Scientist: The target is a phage integrase SAM-like domain-containing protein from Clostridium.

Target sequence: MNIWVLLKKFSEIYLEYESLYREKNTIEMKEYSLKKFKILNDMLLKDISNLDIQKCIDIMIKDGLSKQTIKNYLSMLKAMFNSAINQFNIITSNPVNNIKLPEDKGLKEKKALTQAQFQHLLDNRGLLNLITLLAL

Starting minibinder: MLSRRELIRRVRERAAEIAEEYGYSVGIENDGEALVVHFSDADDDGFMAYLKIIEEDGSISVSVAVYARDDNPEIEELAEEVKRIFEEIGRRAS

The structures and outcomes here all come from a structure prediction model, so real binding may differ.

What does F47A+E77D do? Binder F47 grazes the target's N72, while E77 lies against target L121 and L122 and forms a salt bridge with R125.

Colleague: It ranks far lower, and the pose shifts. A47 hydrogen-bonds to target N72 through its backbone, but D77 has no lasting contact. Aspartate may be too short, though either substitution could be responsible.

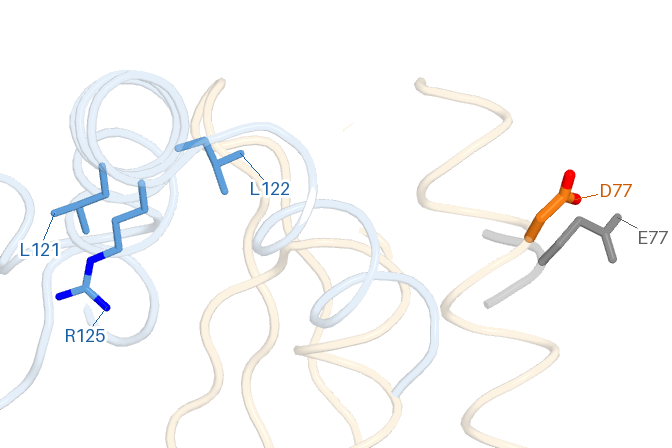
E77D near target L121, L122 and R125, with the old side chain gray, the new one orange and target residues blue. Each close-up shows one of several predicted models, with close polar atoms joined by dashes; the discussion ignores those that don't recur across predictions.

Scientist: And S25L+D44E? S25 brushes target K108; D44 rests against target K67 and K71, pairing with K67's charge.

Colleague: A large predicted loss. The binder docks differently, with L25 against target Q68 and E44 disengaged. Keeping the negative charge does not preserve the salt bridge here.

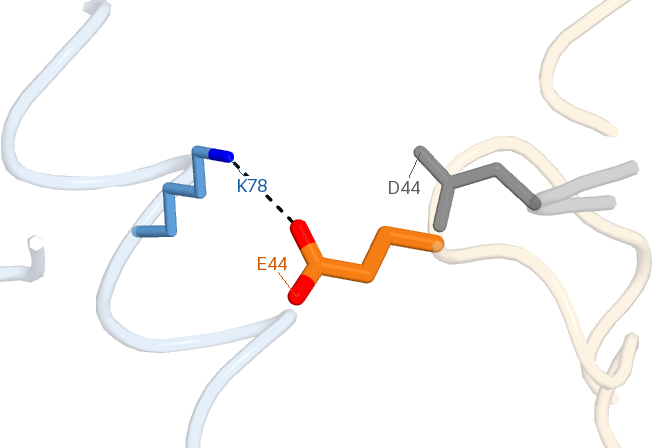
D44E near target K78, with the old binder overlaid on the new pose.

Scientist: What about Y24R+R69L? Y24 skims target K108. R69 hydrogen-bonds to target Q68 and N72 and lies along K71 and S75.

Colleague: This variant underperforms in silico. R24 finds no stable partner, and L69 only touches target N72. Leucine cannot make arginine's hydrogen bonds, which may contribute.

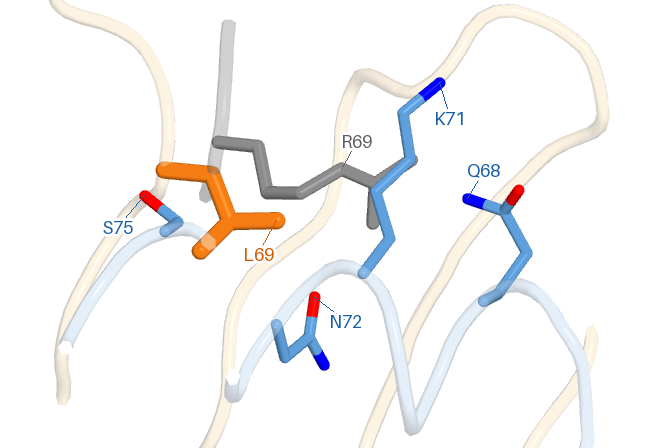
R69L beside target Q68, K71, N72 and S75.

Scientist: Y67F+E81F? Y67 sits against target M29 and M76 and hydrogen-bonds to S75, while E81 touches target L121.

Colleague: It is much less likely to bind, by the model. No reliable pose emerges, so the contacts cannot separate the missing hydroxyl from the added ring.

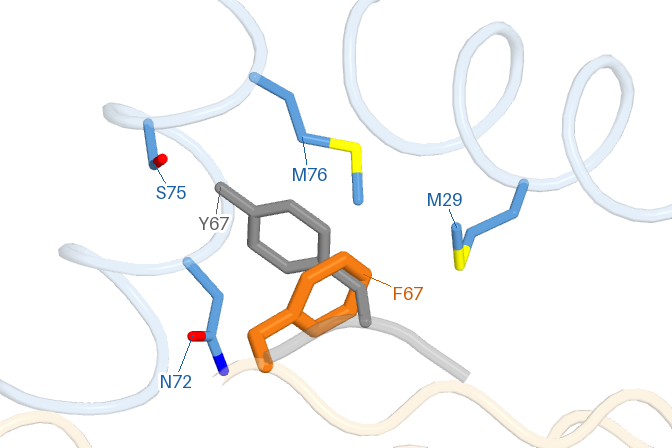
Y67F overlaid on the earlier pose, with target M29, N72, S75 and M76.

Scientist: How does I75T fare? I75, in the binder's second helix, has no consistent target contact.

Colleague: It is predicted to bind more tightly and becomes the baseline. T75 makes no lasting contact either. Elsewhere, binder A42 gains a backbone hydrogen bond with target K108, while D44 loses its salt bridge to target K67. Any effect seems indirect.

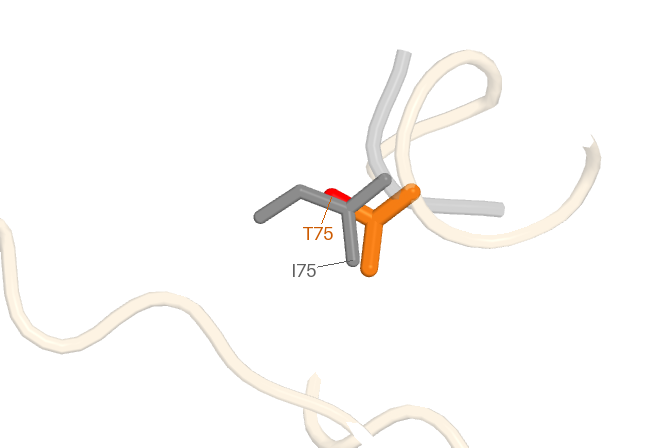
I75T, with no target residue close enough to draw.

Scientist: On that baseline, D41N+A68V? Both are loop positions: D41 leans on target K110, and A68 has no regular partner.

Colleague: The pair ranks higher and joins I75T in the baseline. V68 stays out of contact, but the backbones of N41 and G46 hydrogen-bond to target Q68, and binder S40 bonds to target S66. A better-seated loop may explain it, though neither substitution can be credited alone.

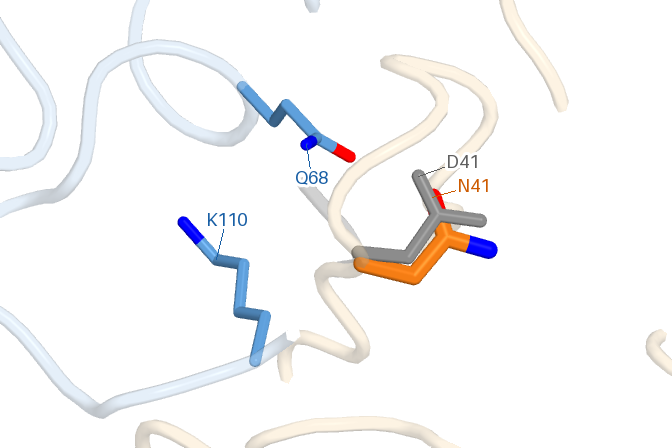
D41N with target Q68 and K110, the old binder overlaid on the new pose.

Scientist: Y50K? Y50, on the third strand, lies against target E28, M29 and Y32.

Colleague: The predicted loss is large, and the model finds no dependable pose. Lysine might complement target E28, but it probably cannot replace a broad ring against methionine and tyrosine.

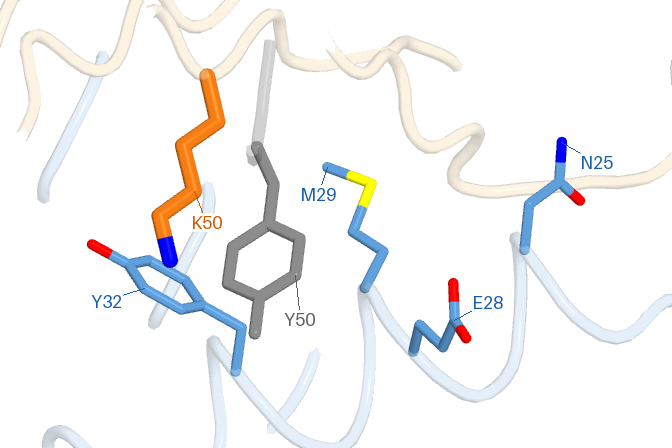
Y50K with target N25, E28, M29 and Y32.

Scientist: What happens with E20K+A42R? Neither original residue holds a steady target contact in this baseline.

Colleague: Binding is predicted to weaken. K20 stays unengaged, while R42 hydrogen-bonds to the target backbone at L107 and K108 and touches E109. However, the bonds from binder S40, N41 and G46 disappear, so the loop may be trading away a better arrangement.

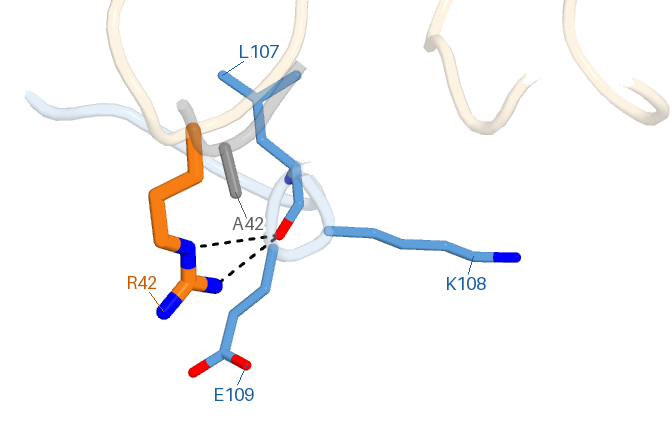
A42R with target L107, K108 and E109, the old binder overlaid on the new pose.

Scientist: E29N? On the first strand, E29 forms a salt bridge with target K36, hydrogen-bonds to Y73 and touches L65.

Colleague: It falls far below the baseline in silico. N29 only grazes target T69 and Y73. Shorter and neutral, asparagine seems to lack both the reach and the charge this site favors.

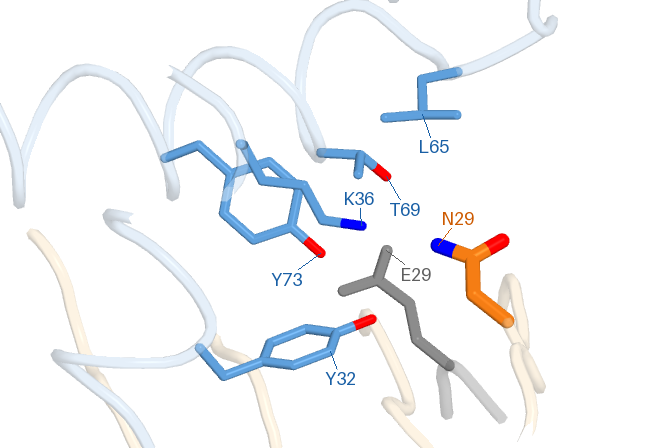
E29N among target Y32, K36, L65, T69 and Y73.

Scientist: And V36Y+V64A? V36 nestles against target Y32, and V64's backbone hydrogen-bonds to target N25.

Colleague: That ranks much lower. A64 keeps the backbone bond, but Y36 hardly meets target Y32, and binder A34 loses contact with it too. The ring may be too bulky, although trimming V64 could also matter.

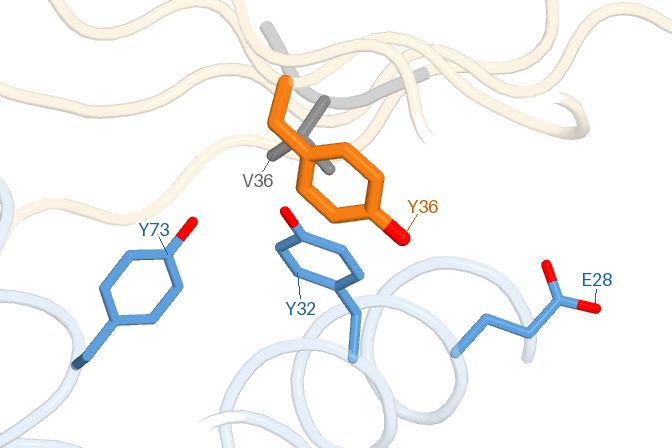
V36Y near target E28, Y32 and Y73.

Scientist: What if Y50R replaces the ring lying against target E28, M29 and Y32?

Colleague: By the model, binding becomes far less likely, again without a reliable pose. With lysine and arginine alike, charge appears to be a poor substitute for aromatic packing.

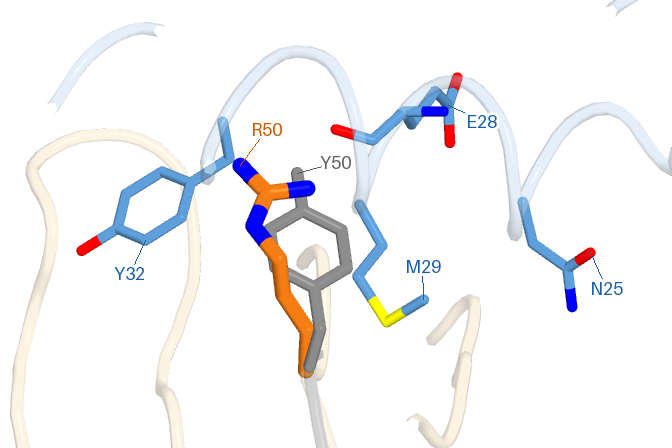
Y50R overlaid on the earlier pose, with target N25, E28, M29 and Y32.

Scientist: D31E+A34V? In this loop, D31 just brushes target Y32, and A34 rests on it.

Colleague: The ranking is essentially unchanged, so the baseline stays. V34 keeps its contact, while E31 hydrogen-bonds to target Y32 and forms a salt bridge with K36. Losses elsewhere, including binder S40's bond to target S66, may offset that.

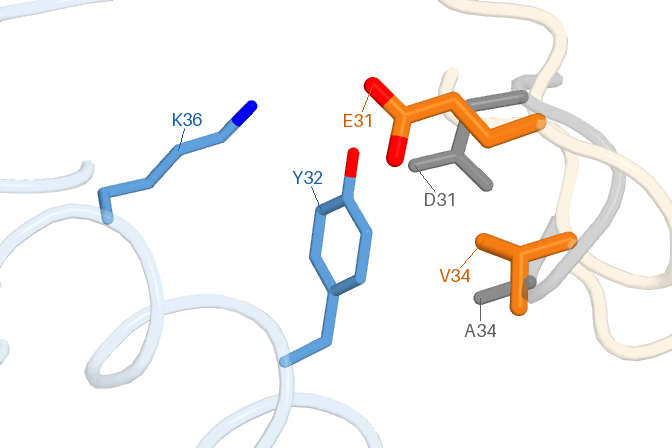
D31E and A34V beside target Y32 and K36.

Scientist: How about H38T+Y50A? H38 hydrogen-bonds to target T69 and lies against Y73, while Y50 covers target E28, M29 and Y32.

Colleague: It underperforms badly in silico and yields no trustworthy pose. Removing both rings probably strips away central packing, but H38's share is unclear.

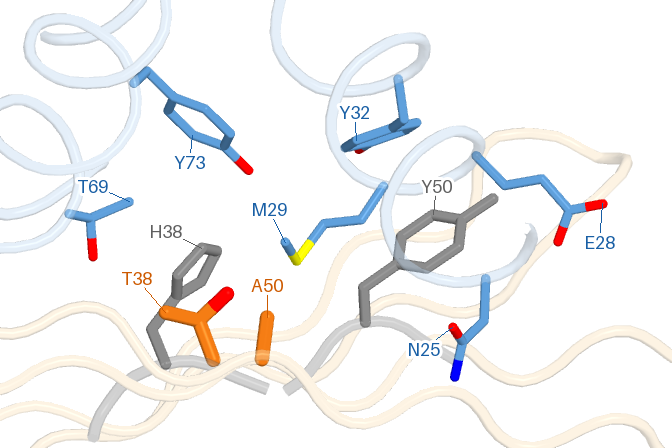
Y50A and H38T overlaid on the earlier pose, with target residues including M29, Y32, T69 and Y73.

Scientist: And D31W, where the aspartate only skims target Y32?

Colleague: It is predicted to bind much more weakly. W31 presses against target Y32, S33 and Y73, but binder A34 and V36 lose their hold on Y32. The bulky ring seems to displace useful neighbors.

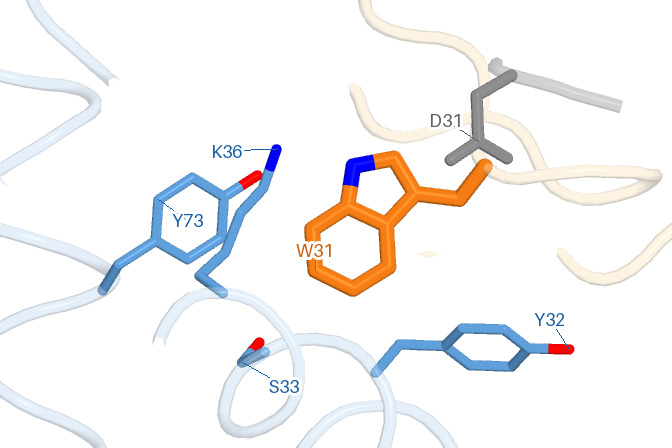
D31W with target Y32, S33, K36 and Y73.

Scientist: F39M+V64I? F39 has slight contact with target Q68, and V64 bonds through its backbone to target N25.

Colleague: This pair ranks lower. I64 retains that bond, and M39 has no stable contact. Binder S40, N41 and G46 lose their hydrogen bonds, again suggesting that this region's arrangement matters.

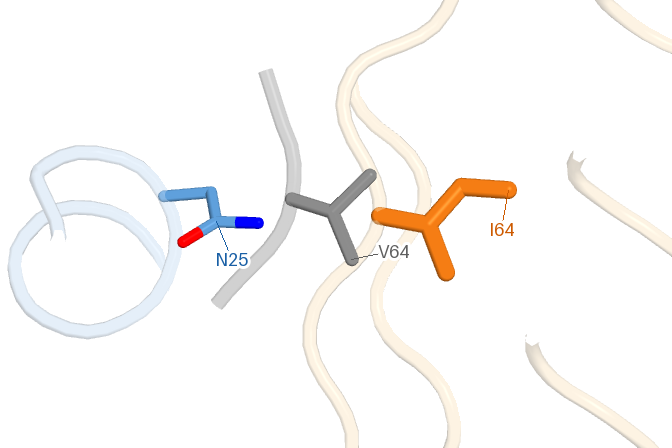
V64I beside target N25.

Scientist: What about Y50F+Y67F? Y50 meets target E28, M29 and Y32. Y67 meets target M29, N72, S75 and M76, hydrogen-bonding to S75.

Colleague: Predicted binding is about level, and the baseline stands. Both phenylalanines preserve the packing, though the bond to target S75 goes. The rings appear to matter more than their hydroxyls. That casts suspicion on E81F in the earlier pair, although the baseline differed.

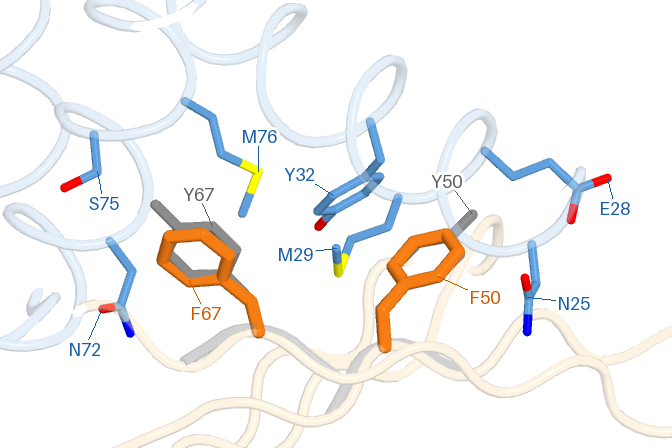
Y67F and Y50F with target residues including M29, Y32, S75 and M76, the old binder overlaid on the new pose.

Scientist: E29L? The glutamate pairs with target K36, hydrogen-bonds to Y73 and contacts L65.

Colleague: A predicted loss, though smaller than with asparagine. L29 only brushes target Y32, K36 and Y73. Both neutral replacements give up the salt bridge and hydrogen bond, which suggests the carboxylate is important.

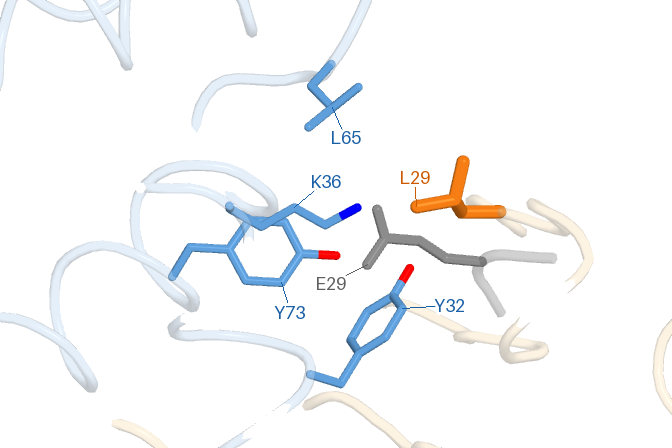
E29L among target Y32, K36, L65 and Y73.

Scientist: Which design comes out best?

Colleague: The one carrying D41N+A68V+I75T, which ranks far above the start and has a confidently predicted interface.

Final sequence: MLSRRELIRRVRERAAEIAEEYGYSVGIENDGEALVVHFSNADDDGFMAYLKIIEEDGSISVSVAVYVRDDNPETEELAEEVKRIFEEIGRRAS

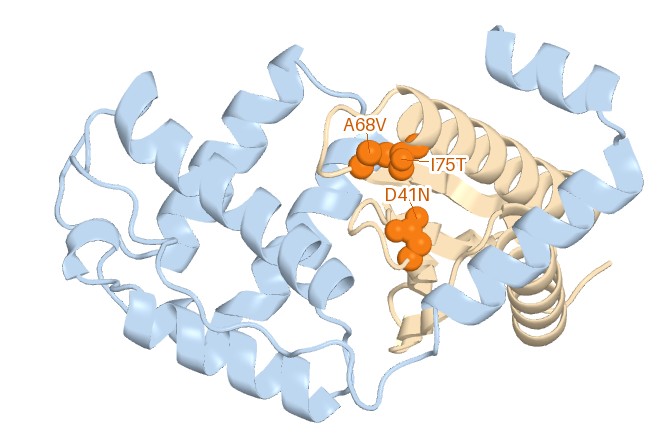
The final complex, with the target pale blue, the binder pale orange and changed side chains as orange spheres.

Scientist: So what does this target want from a binder?

Colleague: The predictions favor a sheet presenting aromatic rings at binder positions 50 and 67, with M48 alongside, against target M29, Y32 and M76. Tyrosine or phenylalanine suits both. They favor glutamate at 29 for target K36 and Y73, and compact side chains at 34 and 36 against target Y32.

The best model also has binder H38 bonding to target T69, R69 to target N72, and S40, N41 and G46 to target S66 and Q68. Binder K52 and D44 pair with target E28 and K71, respectively. These contacts look worth keeping, though none is tested alone.

The predictions argue against positive charge at binder position 50, asparagine or leucine at 29, and bulky rings at 31 and possibly 36. They do not reward added contacts that cost existing ones.